# Interface edits in a minibinder against a Novosphingobium DUF4864 protein

The target is a DUF4864 domain-containing protein from Novosphingobium.

Target sequence: MIAALAGATSAVPAMAAAPACPGKTFDIFLAAFAANADIQRAHVADPLSSGQIDAQAQPEPRMVTSSLPRAALGFPIMPLGAERRREGLEMRTAPKGGGKFEVVLAKPDTGYQLRYQFQPVGACWQLSAMTDETM

Starting binder sequence: MSKRRKEILKRLEKLFPNPKLLLFIEYILKKDISDEEVEEKIVDFLEEMGQSEENIEKVAEILR

Modelled complex:
């Protein structure tokens, strides 16, 4: 009688080990994040705060924020290096206090603009919000 | 909406073609409000949106 060996497939819930941080400073982290869609996927909040113009908003069109689960996100969520070079995108970074950083991608002389907010998570960062500010 | 305001919308559409933004701009341009209030409302929205001062000024110049 060997019933005690029911091979419970490991039912470890979706508790993956914390992803390795690709950088000790935000600049090093951001360089890796912006270059690799898998790093982006590993370092995004679930859910992600996503902002855009809602043309159907009442009483009038306005900026709105939505919570998007990670499964609903497309990657790369930040254009990768080849696309940024091809499209002439400029990247600017600013600290926001509390270990937070803001990154803006913009195409000069156009209305194209994406804004990314990063928050500290342990000794690393994760994308916490994205806003499409394109005109 | 006045002929002047229709021409403004066409100019903005050529420069900044985001249809969601243009719906907001058209909504404001259709209001029975002064040209100064139109500019204030559109500029305030673009500032809240987070756009650059350069792009906001391009819009403001067209509104004048």
């Amino acid at each position: 009688m060997i019933a005690a060996l029911a091979g419970a497939t490991s039912a470890v819930p979706a508790m993956a080990a914390a992803p390795a941080c690709p950088g000790k400073t935000f600049d090093i982290f951001l360089a890796a994040f912006a270059a690799n869609a898998d790093i982006q996927r590993a370092h995004v909040a679930d859910p992600l705060s996503s902002g855009q113009i809602d043309a159907q908003a009442q009483p009038e069109p306005r900026m709105v924020t939505s919570s998007l689960p990670r499964a609903a996100l497309g990657f790369p969520i930040m254009p990768l290096g080849a696309e940024r070079r091809r499209e002439g995108l400029e990247m600017r970074t600013a600290p926001k206090g509390g270990g937070k950083f803001e990154v803006v991608l913009a195409k000069p002389d156009t209305g194209y603009q994406l804004r990314y907010q990063f928050q500290p998570v342990g000794a690393c960062w994760q994308l916490s919000a994205m806003t499409d500010e394109t005109m | 909406m006045s002929k002047r305001r229709k021409e403004i919308l066409k100019r903005l559409e050529k420069l900044f073609p985001n249809p969601k933004l243009l719906l907001f701009i058209e909504y404001i341009l259709k209001k029975d409000i002064s040209d100064e209030e139109v500019e204030e409302k559109i500029v305030d929205f673009l500032e809240e949106m987070g756009q650059s001062e350069e792009n906001i000024e391009k819009v403001a110049e067209i509104l004048r």

All structures are computed models of the binder with its target, and all binding outcomes are predictions, not measurements.

## Contacts around the target's C-terminus

For the L21K mutant, predicted binding is far worse than for the starting design, which remains the current lead. Leu21, in binder helix 2, rests against target Ile53 and Met135. With lysine there, the model finds no reliable placement for the binder, probably because a charge is costly to bury between nonpolar side chains.

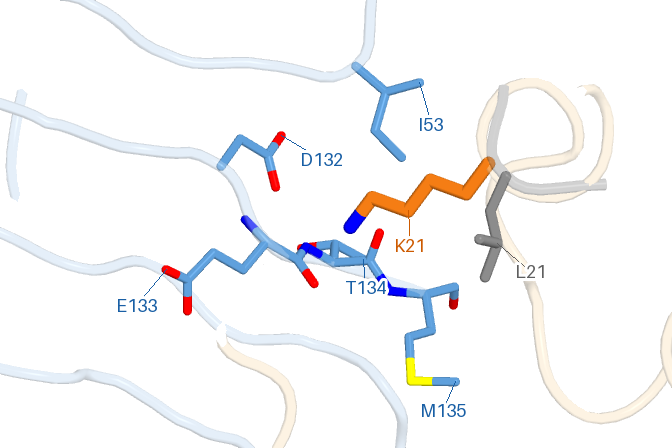
L21K laid onto the earlier pose, with the old side chain gray, the new one orange, and target Ile53, Asp132, Glu133, Thr134 and Met135 blue. Each close-up shows one of several predicted models, with close polar atoms joined by dashes; only those that persist from model to model count as bonds in the text.

Per the model, binding after P17F improves on the current lead. Pro17, in the binder loop before helix 2, only grazes target Met135. Phe17 lies against target Thr110, Gly111, Tyr112 and Thr134, and its backbone hydrogen-bonds to that of Met135. The pose shifts, bringing binder Leu15 onto the target while binder Asn18 leaves target Thr134. The ring plausibly covers surface that proline cannot reach, and the edit is carried forward.

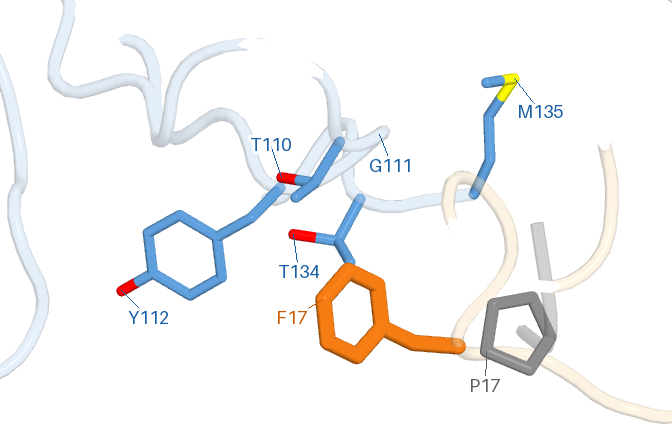
P17F with target Thr110, Gly111, Tyr112, Thr134 and Met135.

Here N55E is examined, and predicted binding is greatly diminished. Asn55, in binder helix 4, hydrogen-bonds to the backbone of target Gly111 and Glu133 and touches Met135. The mutant has no dependable pose. Glutamate is longer, cannot donate side-chain hydrogen bonds and brings negative charge near target Glu133, any of which could contribute.

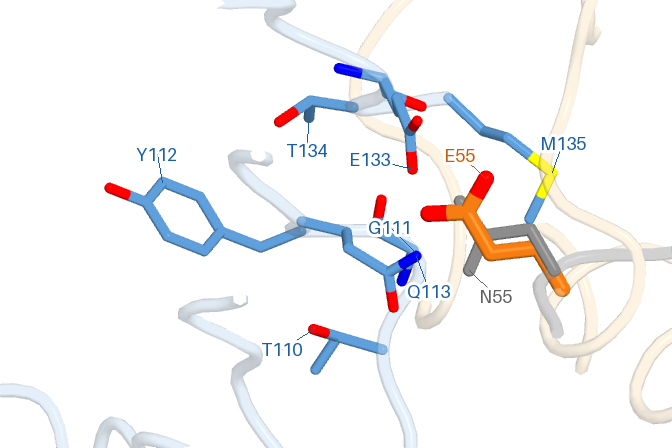
N55E laid onto the earlier pose, with target Thr110 through Gln113 and Glu133 through Met135.

For the F17H mutant, the interface is predicted to bind far worse. Binder Phe17 covers target Thr110 through Tyr112 and Thr134, whereas histidine leaves the complex poorly defined. Histidine is aromatic but smaller and more polar, which suggests that a flat ring alone is insufficient here.

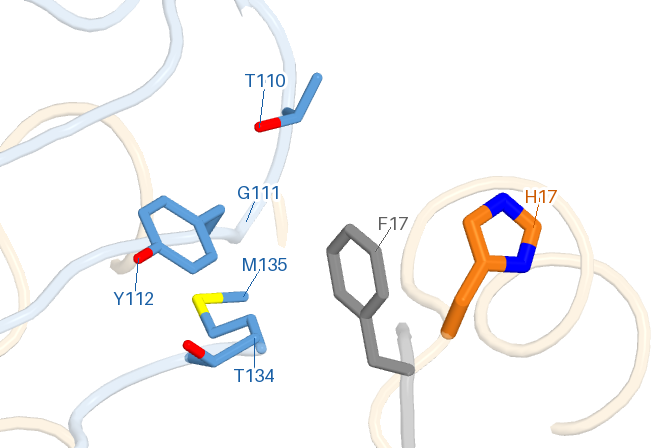
F17H with target Thr110, Gly111, Tyr112, Thr134 and Met135.

Modelled binding after N55Q falls far below that of the current lead. Glutamine keeps the amide with which binder Asn55 engages the target backbone at Gly111 and Glu133, yet no convincing complex emerges. Since the edit adds no charge, the extra methylene probably puts the amide out of register.

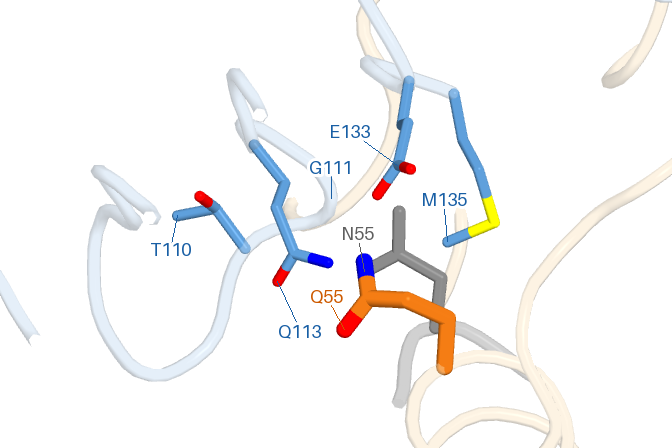
N55Q laid onto the earlier pose, with target Thr110, Gly111, Gln113, Glu133 and Met135.

The next edit, F16V, diminishes predicted binding. Both residues at this binder loop position touch target Met135, while contact with target Pro61 passes from binder Leu21 to Lys20. The short, branched valine may fill the space or support the loop less well, although the contacts do not settle this.

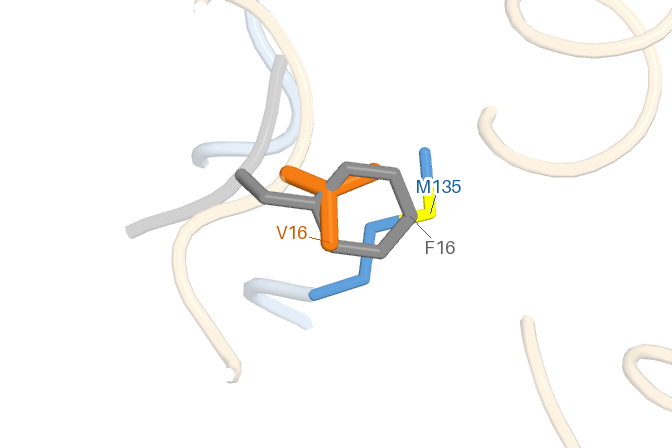
F16V beside target Met135.

## Binder helices 2 and 4

For the F24Y mutant, computed binding is far worse. Phe24, in binder helix 2, only brushes target Glu60, whereas tyrosine hydrogen-bonds to it and also lies against Pro61. Elsewhere, binder Met49 loses its backbone hydrogen bond to target Met63, and binder Glu54 loses its salt bridge to target Arg115. The local gain appears to cost more valuable interactions.

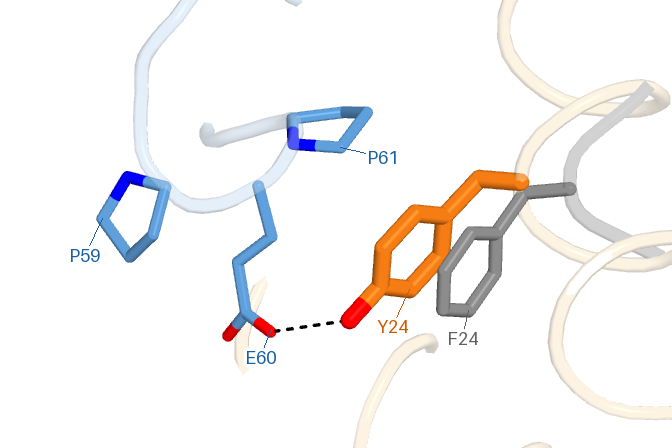
F24Y with target Pro59, Glu60 and Pro61.

Per the model, binding after N55M moves sharply downward. Methionine cannot reproduce the hydrogen bonds from binder Asn55 to the backbone of target Gly111 and Glu133, and the binder's placement becomes uncertain. Despite the nearby target Met135, this position seems to need a compact polar group.

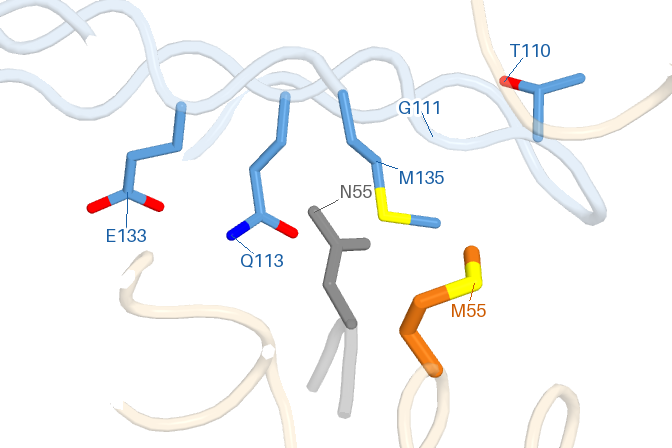
N55M with target Thr110, Gly111, Gln113, Glu133 and Met135.

Here K58R is examined, and expected binding is much reduced. Lys58, in binder helix 4, hydrogen-bonds to the backbone of target Thr110. Arginine preserves the charge but yields no trustworthy pose, perhaps because its broad guanidinium group fits poorly against this target loop.

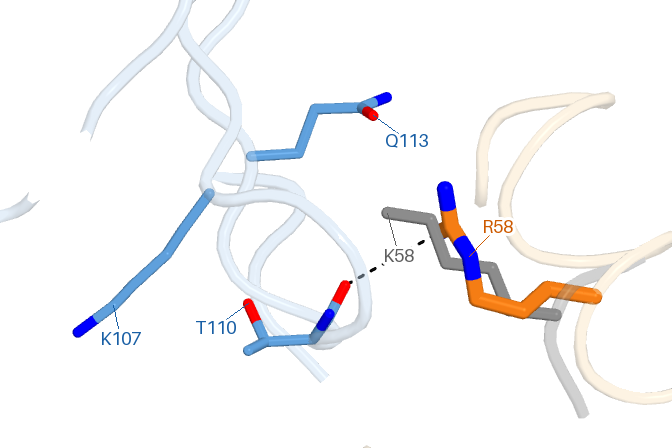
K58R with target Lys107, Thr110 and Gln113.

For the K58N mutant, the interface is also predicted to bind far worse. The model cannot place the binder with assurance. Asparagine is neutral and probably too short to reach the target Thr110 backbone as lysine does, though that bond alone may not account for so large a loss.

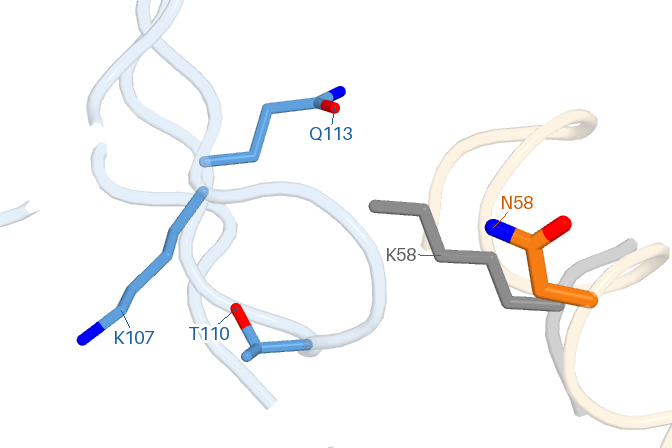
K58N laid onto the earlier pose, with target Lys107, Thr110 and Gln113.

Relative to the current lead, modelled binding after V59I drops steeply. Val59, in binder helix 4, sits against target Met135. Isoleucine adds just one carbon, yet no well-defined complex results. Packing around the target methionine, or within the binder itself, may leave no spare room.

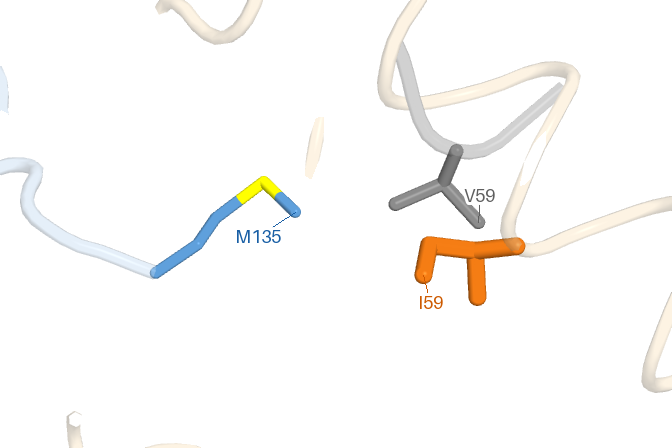
V59I beside target Met135.

The N55H edit leaves predicted binding essentially unaffected. Where binder Asn55 hydrogen-bonds to the backbone of target Gly111 and Glu133, histidine bonds to that of Thr110 and Gly111 and touches Asp109. Binder Leu21 gains contact with target Ile53 and Ala55, while binder Met49 and Ser52 lose hydrogen bonds. The compact polar ring seems to offer an even trade, and the current lead keeps Asn55.

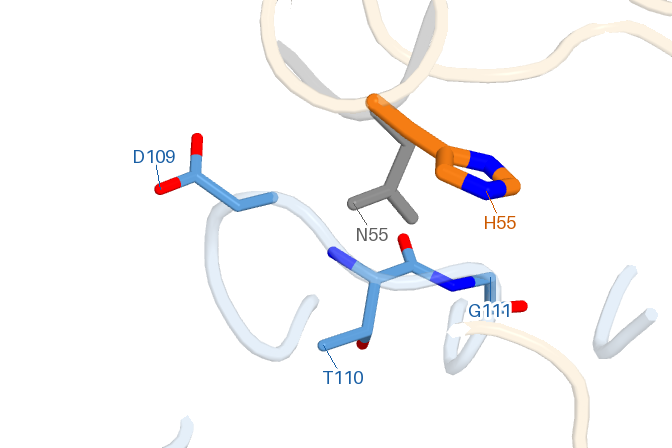
N55H with the old binder laid onto the new pose, beside target Asp109, Thr110 and Gly111.

For the K20R mutant, the interface is predicted to bind better. Lys20, in binder helix 2, simply rests on target Ala55. Arginine hydrogen-bonds to that residue's backbone and to target Gln56, and binder Leu21 gains contact with target Ile53. The spread of donors on the guanidinium group likely suits this loop. K20R joins P17F in the current lead.

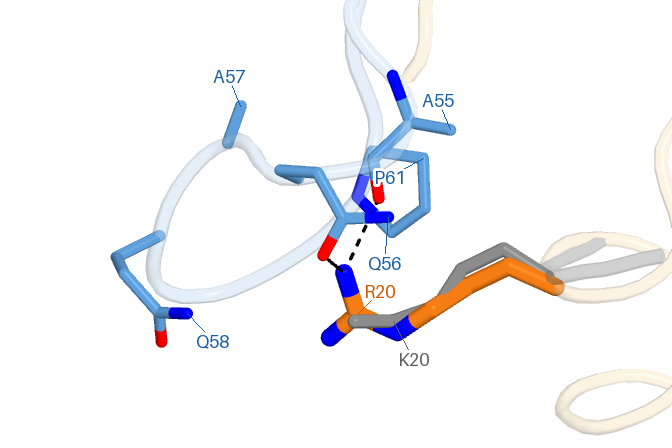
K20R with target Ala55, Gln56, Ala57, Gln58 and Pro61.

Per the model, binding after E54K moves far downward. Glu54, in binder helix 4, forms salt bridges with target Arg92 and Arg115 and a hydrogen bond with Gln113, although it also lies near target Glu133. Lysine gives no reliable pose. Facing the arginines with a positive charge probably outweighs any relief of repulsion from Glu133.

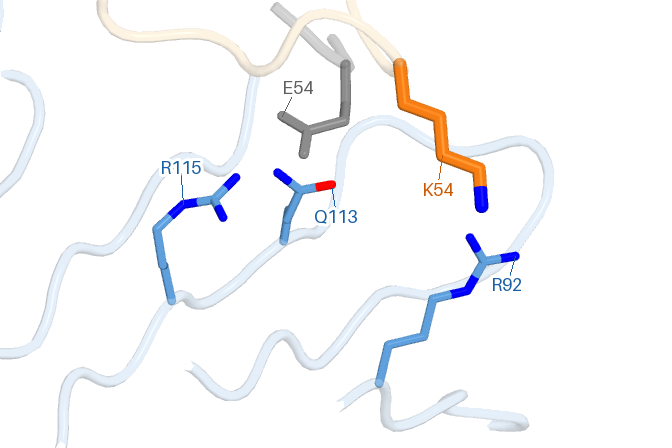
E54K with target Arg92, Gln113 and Arg115.

Here F24L is examined, and predicted binding is enhanced. In the current lead, binder Phe24 lies against target Glu60 and Pro61, while leucine touches only Pro61. Binder Leu21 trades target Ile53 for Ala55, binder Phe45 leaves target Glu60, and binder Arg20 loses a hydrogen bond to target Gln56. A smaller nonpolar side chain may suit the proline without crowding the glutamate, but the contacts do not fully explain the gain. F24L is carried forward.

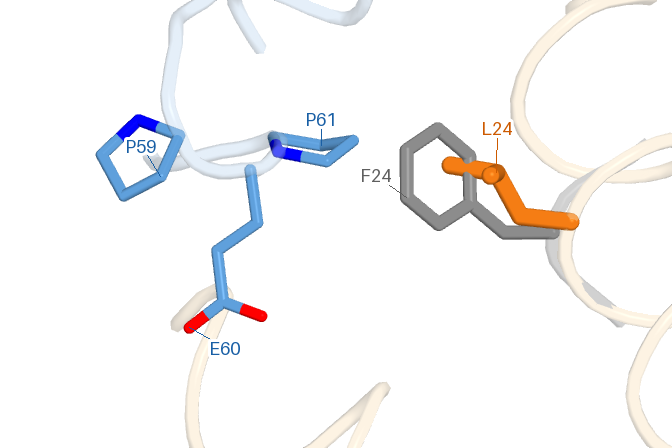
F24L with target Pro59, Glu60 and Pro61.

For the K58P mutant, computed binding is worse. Proline loses the lysine's hydrogen bond to target Thr110 and makes no lasting contact of its own. The pose shifts, so that binder Asn18 and Arg20 find new contacts while Leu15 releases target Thr110, Gly111 and Met135. Proline may also distort helix 4. Why it costs less than arginine or asparagine is unclear.

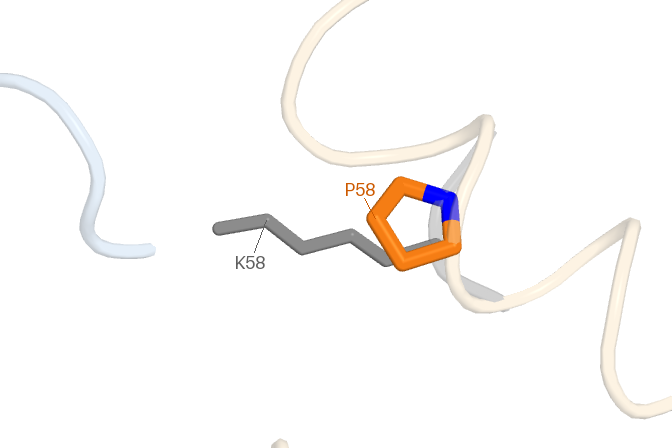
K58P with the old binder laid onto the new pose and no target residue near enough to draw.

## Binder helix 3 and the loop before helix 2

Modelled binding after M49I declines relative to the current lead. Met49, in binder helix 3, spans target Ile53, Pro61 and Arg62. Isoleucine retains only Pro61 of these, though the backbone hydrogen bond to target Met63 survives. The long, flexible methionine apparently reaches surface that a shorter, branched side chain misses.

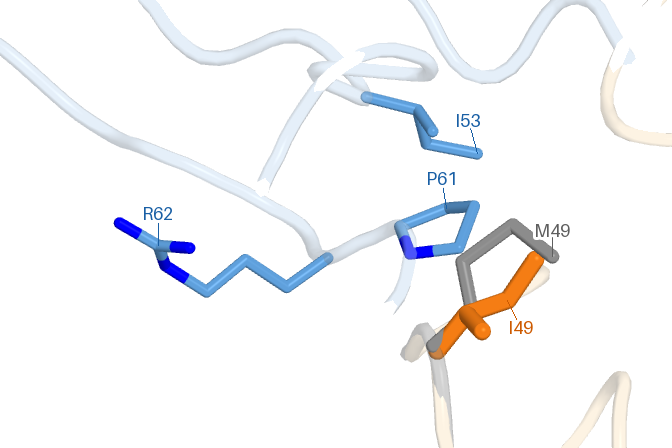
M49I with target Ile53, Pro61 and Arg62.

The F16M edit diminishes expected binding. Methionine still touches target Met135, but binder Asn18 loses its backbone hydrogen bond to that residue, and binder Arg20 and Leu21 lose packing against target Gln56 and Ala55, respectively. Together with F16V, this suggests that the rigid phenyl ring helps position the binder loop and the adjoining helix.

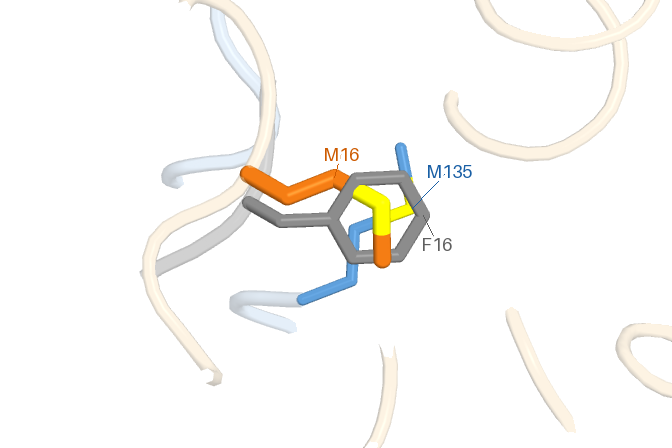
F16M beside target Met135.

For the F17W mutant, the interface is predicted to bind far worse. Tryptophan keeps the contact with target Thr110 and the backbone bond to Met135, but loses Gly111, Tyr112 and Thr134. The pose shifts, and binder Leu15 and Arg20 lose hydrogen bonds to the target backbone. The indole is probably too large for the space that phenylalanine fills.

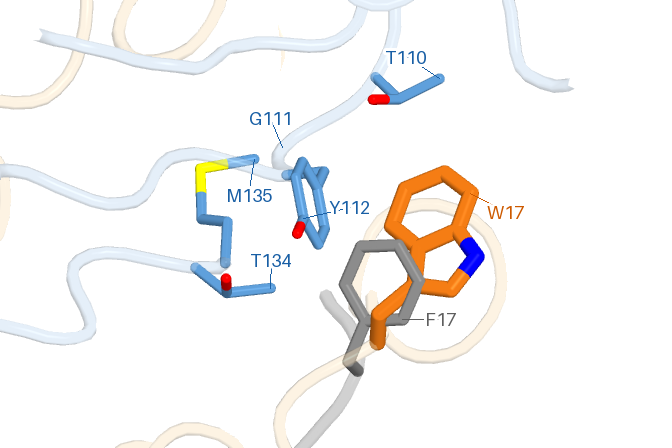
F17W with target Thr110, Gly111, Tyr112, Thr134 and Met135.

## The interface as a whole

The best design overall is P17F+K20R+F24L. It is predicted to bind far better than the starting design, and its interface is modelled with confidence.

Final binder sequence: MSKRRKEILKRLEKLFFNPRLLLLIEYILKKDISDEEVEEKIVDFLEEMGQSEENIEKVAEILR

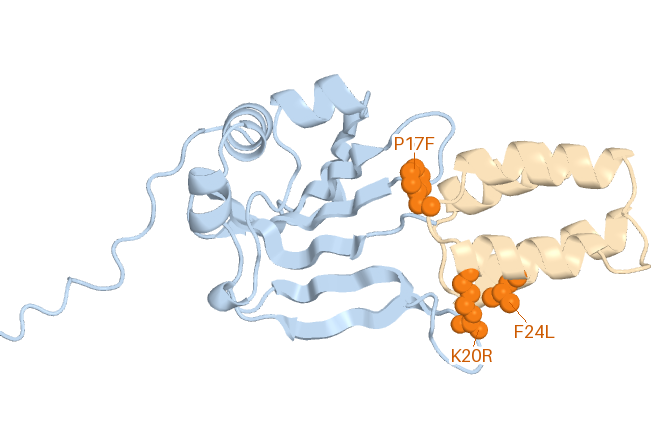
The final complex, with the target pale blue, the binder pale orange and the side chains changed by P17F+K20R+F24L as orange spheres.

The predictions favor a closely fitted nonpolar surround for target Met135, supplied by binder Leu15, Phe16, Leu21 and Val59, with Phe17 covering the target loop from Thr110 to Tyr112. Phenylalanine is the best residue tried at both binder positions 16 and 17. Around target Pro61, the model prefers leucine at binder position 24 and the reach of methionine at 49.

Among polar contacts, the predictions favor arginine at binder position 20 for the target backbone from Ala55 to Ala57, and glutamate at 54 opposite target Arg92 and Arg115. The target loop around Gly111 is best served by lysine at binder position 58 and a compact hydrogen-bond donor, asparagine or histidine, at 55.

The binder edits to avoid, per the model, are positive charge at 21 or 54, tyrosine at 24, long flexible side chains at 55, and a larger or more polar ring at 17. Even conservative replacements such as K58R and V59I are strongly disfavored, so this target appears to demand the matching size and shape of side chain as well as the matching chemistry.